A binder for this site on a DUF5069 domain-containing protein has to suit two kinds of chemistry at once. The surface is mostly helical, and it sets aromatic and aliphatic side chains, which are usually best covered by nonpolar groups, beside lysine, arginine and glutamate, which need water or a polar partner. The binder here is a nanobody of 117 residues, edited one position at a time. Each round is compared with the parent, meaning the best design up to that point. All structures and effects on binding come from prediction, so they are plausible estimates and not measurements.

Target sequence: MTHPCSPFDALGGLIYFPRMLDKIRLKQRGELAESYLPLLGKGFDGRLCGYLGISYGEVVEKVEAGATDDEILDWTRSEGVPLNETHVLIWNGFSVKRGWDDDGTPVLDGFKKELGIEDRDDVRSFLDYIEVEEGRRP

Starting nanobody: QVQLQESGGGLVQAGGSLRLSCAASGSTLYFYVMGWYRQAPGKQRELVAVIDGGDTDYADSVKGRFTISRDNAKNTVYLQMDSLRPEDTAVYYCNAFPPFFRSRQYWGQGTQVTVSS

The predicted pose of the binder on its target:
Amino acid sequence: MTHPCSPFDALGGLIYFPRMLDKIRLKQRGELAESYLPLLGKGFDGRLCGYLGISYGEVVEKVEAGATDDEILDWTRSEGVPLNETHVLIWNGFSVKRGWDDDGTPVLDGFKKELGIEDRDDVRSFLDYIEVEEGRRP
Amino acid sequence: QVQLQESGGGLVQAGGSLRLSCAASGSTLYFYVMGWYRQAPGKQRELVAVIDGGDTDYADSVKGRFTISRDNAKNTVYLQMDSLRPEDTAVYYCNAFPPFFRSRQYWGQGTQVTVSS
Repeated sequence: MTHPCSPFDALGGLIYFPRMLDKIRLKQRGELAESYLPLLGKGFDGRLCGYLGISYGEVVEKVEAGATDDEILDWTRSEGVPLNETHVLIWNGFSVKRGWDDDGTPVLDGFKKELGIEDRDDVRSFLDYIEVEEGRRP
Repeated sequence: QVQLQESGGGLVQAGGSLRLSCAASGSTLYFYVMGWYRQAPGKQRELVAVIDGGDTDYADSVKGRFTISRDNAKNTVYLQMDSLRPEDTAVYYCNAFPPFFRSRQYWGQGTQVTVSS
């Protein structure tokens, strides 16, 4: 089983976007671990789709029909909410900090304790945690 | 870690209603995706309803009849089941997971719902 690509990867400047698409493709190929299946369309998937003004179900249809990342991006720009540089900055800024000194921090702290990394100062957000858990960060 | 306890199951006639509750301990439910699943004898466990923040989603077989909701102050999620049918008979399970990681699904022990014709 393979991990989805990093949540820090970007499409159209928006982080997480390639990871959302990669999870759909991995599932379509039977390569997505079962532990990821409940996540599909939830959490950051749902938040990104809401921000773009598109539905997750339509994204799945496009990906399953063979659309490339660039084709999906073009589609979101034509059918969704038009985003400018400030909107991208806000999405990226929010996403990289989710779990850091906010209402998600107790959840993050619990998972850091379970993974044995509660003393890591460089794991401050959910996205940082994903990098460590999936082995992209030592 | 999260511990989940379902309640509210029982025997009900077709067309009747039940409200299931799932109380959580060990962590707040606010940040978790919460769901209800069911498993009839000899069948695979299937998703019934899910709630993530303010967003809800339902299996086609229960749309318009079932409503999932959450009371964060009581750390409890509910499933209101209306217009019950014999085919809704199953063990109903509460499920929680953080929407960020591939691991850490938490399950309750289940509560039996039996719908008589």

Residues are numbered sequentially along each chain, not by an antibody scheme. In the starting model, the nanobody's CDR3 runs from F97, against the target's P38 and L39, through P98, P99, F100 and F101, which lie over a largely aromatic patch, to R102 and R104. In CDR1, F31 and Y32 meet the target's V107, while V33 joins V50 and D52 of CDR2 around the target's K42.

For R104K, the first edit, the predicted verdict on binding is neutral. The arginine, in CDR3, lies against the target's F111 and E114 and forms a salt bridge with the glutamate. Lysine makes less nonpolar contact with E114 but keeps the bridge and the contact with F111, which suggests that either long cation can serve here. The starting design remains the parent.

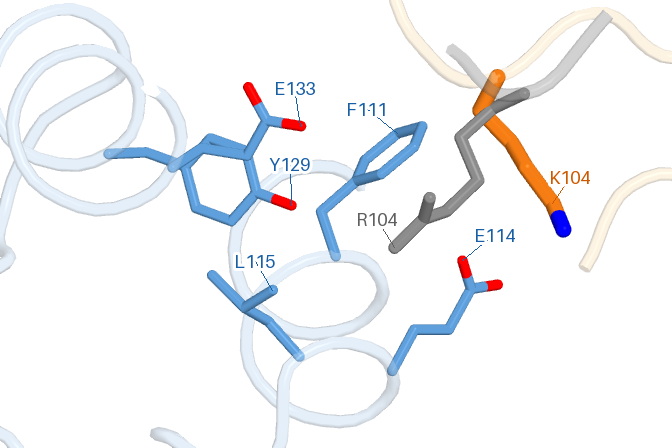
R104K near the target's F111 and E114, with the old side chain in gray, the new one in orange and target residues in blue. In every panel, a dashed line is a polar contact in that particular model; a bond that most other predictions lack is treated as absent in the text.

Set against the parent, the V33R variant is predicted to be a far weaker binder. The small CDR1 valine rests against the target's K42, whereas with arginine the complex cannot be placed with confidence, so there are no new contacts to interpret. A much longer side chain may not fit here, and a positive charge beside a lysine could add to the cost. The edit is dropped.

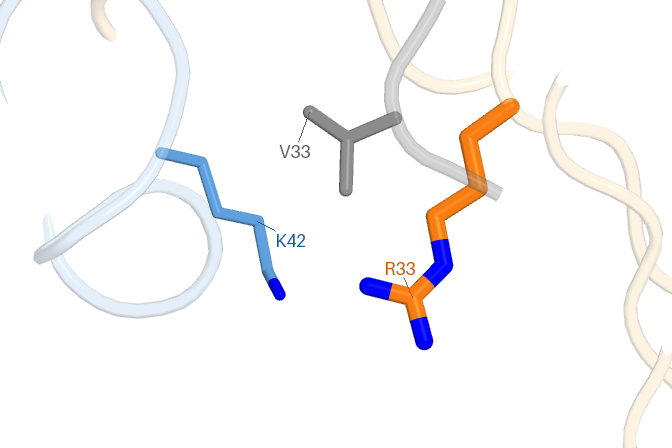
V33R beside the target's K42.

In round 3, the R102Y variant is expected to bind about as well as the parent. Arginine at this CDR3 position lies against the target's S35 and Y36; tyrosine leaves both and only grazes L39. Since those contacts can be given up at no evident cost, they probably contribute little. R102 stays.

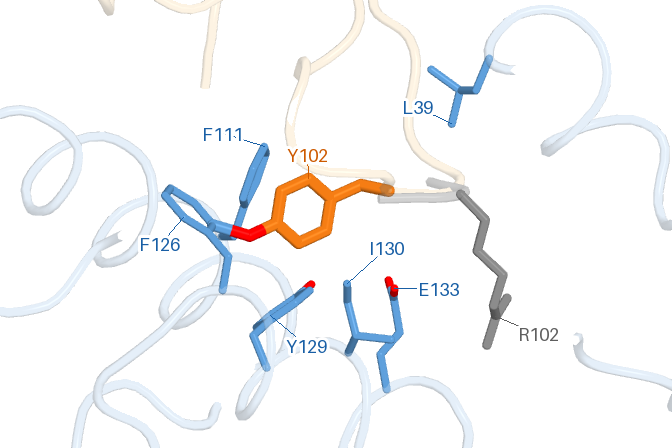
R102Y, with the old binder laid onto the new pose, near the target's L39, F111 and Y129.

The Y32D substitution sharply reduces predicted affinity. The CDR1 tyrosine sits against the target's V107, and the aspartate variant yields no reliable model of the complex. A likely reading is that a short carboxylate cannot replace a broad ring next to a nonpolar surface, where it would shed water without finding a partner. The parent is unchanged.

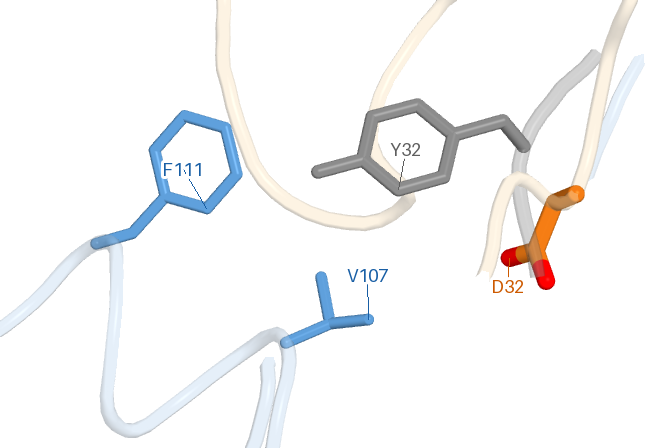
Y32D, with the variant laid onto the earlier design's pose, near the target's V107 and F111.

Swapped into the parent, P99F boosts modelled binding. The CDR3 proline touches only the target's G43, while phenylalanine keeps that contact and extends to F44 and R47. Elsewhere, the nanobody's Y30 gains a hydrogen bond to R47 and its D52 a salt bridge with the same arginine, although V50 loses touch with K42. The ring plausibly covers surface that proline leaves open: glycine lets it approach closely, and both a phenylalanine and an arginine make good neighbors for an aromatic group. The variant becomes the parent.

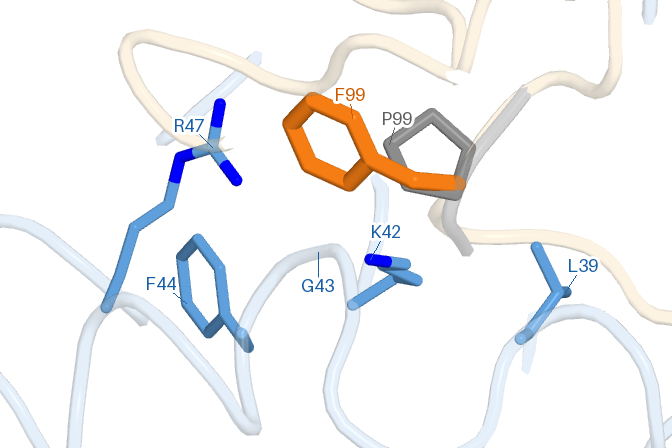
P99F among the target's G43, F44 and R47.

Round 6 brings R102D, which matches the new parent in predicted binding. Where arginine meets the target's S35 and Y36, aspartate keeps Y36 and forms salt bridges with R19 and K23, but also comes near the like charge of E134. The nanobody's Y32 settles against F111 and its S103 hydrogen-bonds to E133, while the bond from Y30 to R47 disappears. These gains and losses may cancel, but with tyrosine also neutral, the simpler inference is that position 102 is permissive. The edit is not kept.

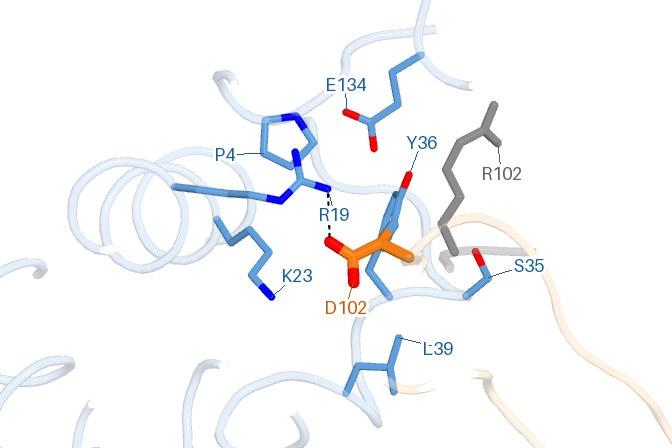
R102D with the target's R19, K23, Y36 and E134.

When R104K is tried on the parent carrying F99, the predicted verdict is again neutral. Both arginine and lysine contact the target's F111 and pair with E114. The model also loses the Y30 bond to R47 and the contact between the nanobody's F99 and the target's F44, without an evident penalty. The charge pair is preserved in both backgrounds, which may be why the exchange is tolerated. Arginine is retained.

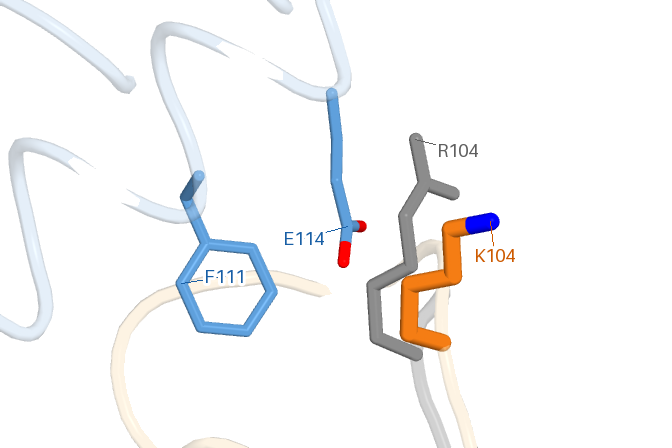
R104K beside the target's F111 and E114.

Compared with the parent, the F100Y variant is predicted to be an equivalent binder. This CDR3 phenylalanine lies against the target's F44, F126 and I130. Tyrosine holds on to F44 and F126 and exchanges I130 for the target's R98. The ring appears to do the same work in both, with the hydroxyl accommodated but bringing no advantage, and F100 stays.

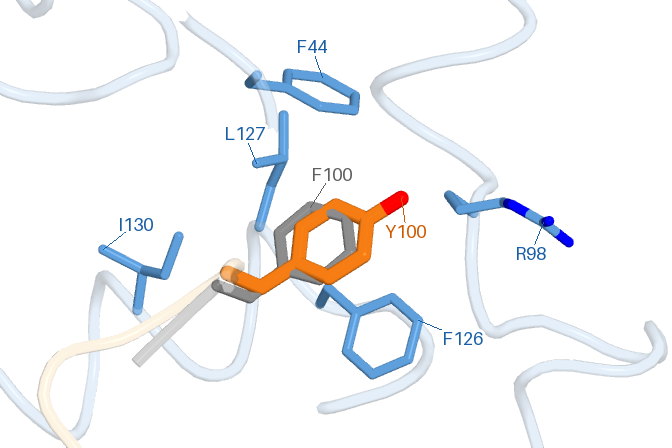
F100Y among the target's F44, R98, F126 and I130.

In round 9, the Y32M variant is expected to bind worse. In this parent the tyrosine only brushes the target's V107 and F111, and methionine actually sits more firmly on V107. The nanobody's V50 regains K42 and its F100 reaches L127, while Y30 loses its bond to R47, a loss that neutral variants have also shown. The contacts therefore do not explain the decline. Taken with aspartate, the result hints that the ring's shape matters, perhaps as a support for the binding loops. The edit is discarded.

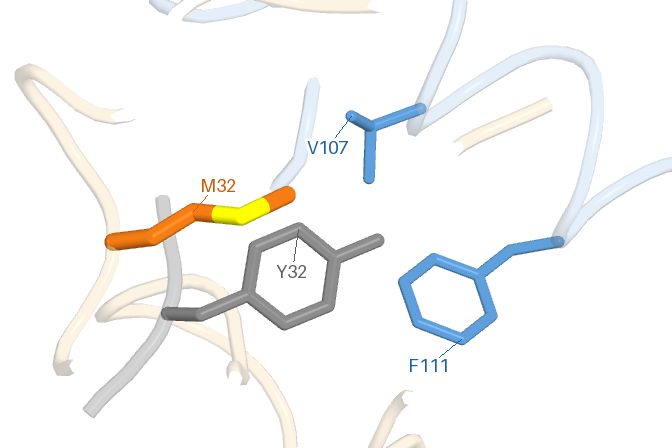
Y32M near the target's V107 and F111.

The Y32F substitution is neutral with respect to predicted affinity. Phenylalanine turns the tyrosine's light touch on the target's V107 and F111 into fuller contact, with no net benefit. Because removing the hydroxyl is tolerated and replacing the ring is not, aromatic character seems to be what position 32 requires. The parent keeps its tyrosine.

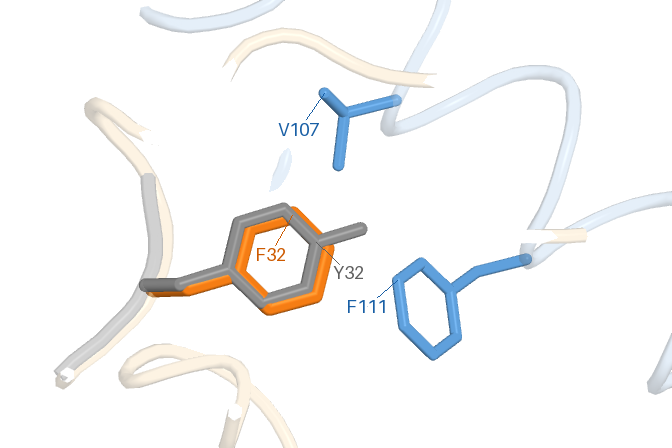
Y32F near the target's V107 and F111.

Introduced into the parent, F101V improves modelled binding. The CDR3 phenylalanine contacts the target's F111, F126, Y129 and I130, whereas valine keeps only F111 and Y129. Lost contacts cannot in themselves account for a gain. One possibility is that the large ring crowds this spot, and that a compact, β-branched side chain lets the loop seat more comfortably. The variant, carrying F99 and V101, becomes the parent.

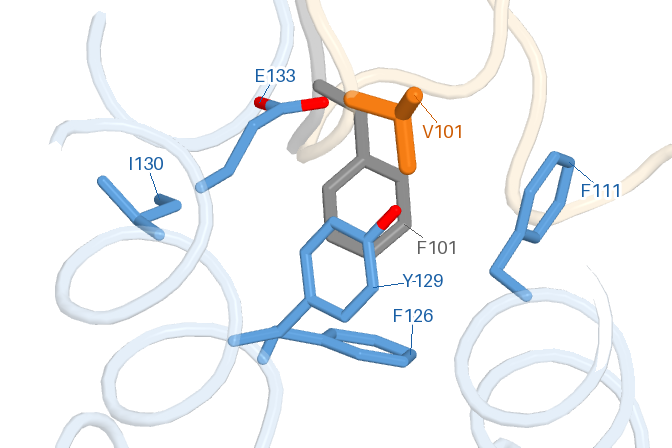
F101V among the target's F111, F126, Y129 and I130.

Round 12 brings V33M, which falls far short of the parent in predicted binding. Valine touches the target's K42, and methionine reaches P38 and L39 as well, so the added contacts give no warning of the loss. Methionine is uncharged, yet it fares as arginine does, which points to size or shape as the shared problem. A long side chain here may intrude on the nanobody's F97, which also lies on P38 and L39. V33 is kept.

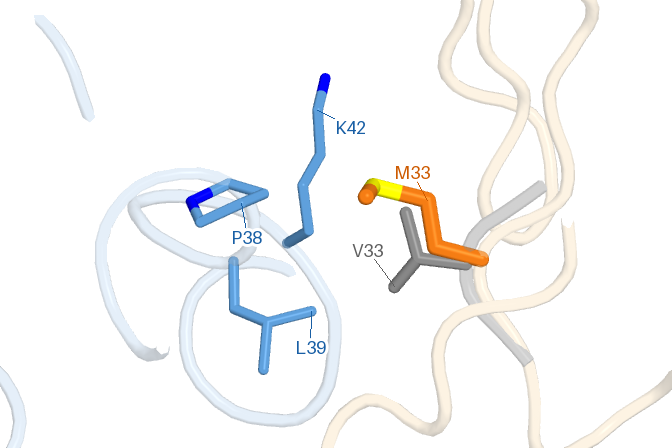
V33M with the target's P38, L39 and K42.

With Y32F applied to the parent carrying V101, the computed verdict on binding is neutral. The tyrosine skims the target's V107 and F111, and phenylalanine now rests on F111 alone. The ring's exact contacts vary between backgrounds while the outcome does not, consistent with its presence mattering more than any particular partner. The edit is not carried forward.

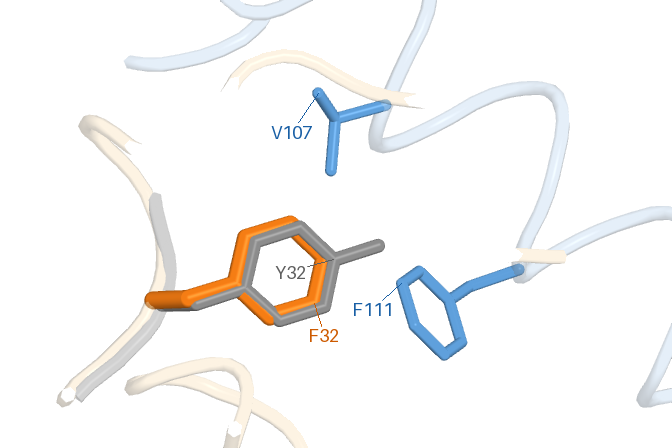
Y32F beside the target's V107 and F111.

Relative to the parent, the P98R variant is predicted to be a much weaker binder. The proline, in CDR3, lies against the target's F111; with arginine, no trustworthy arrangement of the complex emerges. The edit both frees a constrained backbone and puts a long, charged side chain at a nonpolar contact. Either could be responsible, and this round cannot separate them. P98 remains.

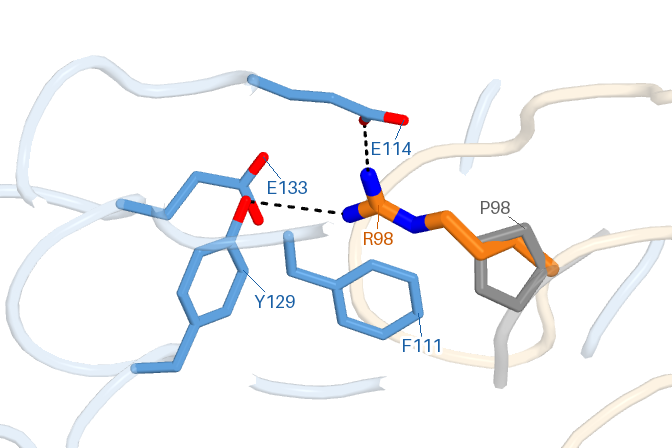
P98R near the target's F111, E114 and Y129.

The V101T variant is expected to bind better than the parent. Threonine has nearly the shape of valine and preserves its contacts with the target's F111 and Y129, while adding a hydrogen bond to E133. The nanobody's R104 also comes to lie against E114. Position 101 thus appears to sit where the aromatic patch meets polar surface, so that a compact side chain with both a methyl and a hydroxyl suits it better than valine or phenylalanine. The edit is kept.

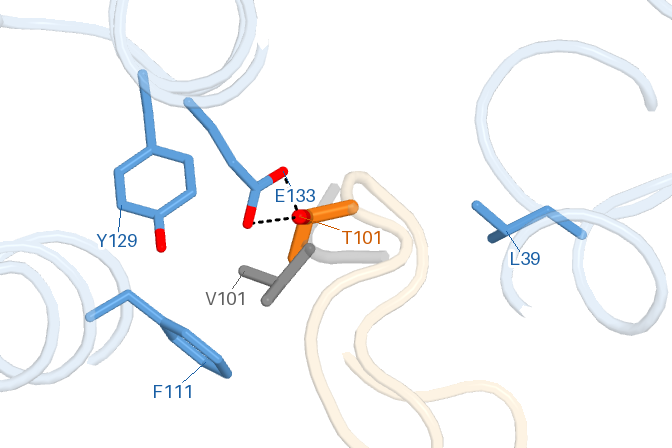
V101T with the target's F111, Y129 and E133.

This variant is the best design overall. It differs from the start by P99F and F101T, the latter reached by way of valine, and it is predicted to bind far better, with a confidently modelled interface.

Final nanobody: QVQLQESGGGLVQAGGSLRLSCAASGSTLYFYVMGWYRQAPGKQRELVAVIDGGDTDYADSVKGRFTISRDNAKNTVYLQMDSLRPEDTAVYYCNAFPFFTRSRQYWGQGTQVTVSS

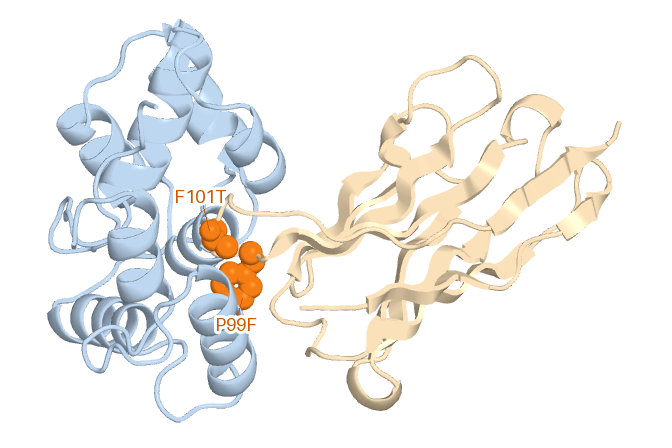
The whole final complex, with the target in pale blue, the nanobody in pale orange and the side chains that differ from the start as orange spheres.

For this target, the predictions favor a CDR3 that covers the nonpolar patch and meets the charges around it. They favor phenylalanine at binder position 99, against the target's G43, F44 and R47; phenylalanine or tyrosine at 100, against F44 and F126; and a small, branched residue at 101, best of those tried a threonine that reaches E133. Arginine and lysine serve equally at 104, opposite E114, and position 102 accepts a positive, negative or aromatic side chain. The binder's F31, D52 and F97 also contribute to the modelled interface, but are never varied.

The predictions also favor keeping proline at binder position 98, an aromatic ring at 32 and a compact valine at 33. The edits to avoid are arginine at 98, aspartate or methionine at 32, and long side chains at 33, charged or not. Extra contact alone is a poor guide on this surface, where the fit of each side chain appears to count for more than the number of residues it touches.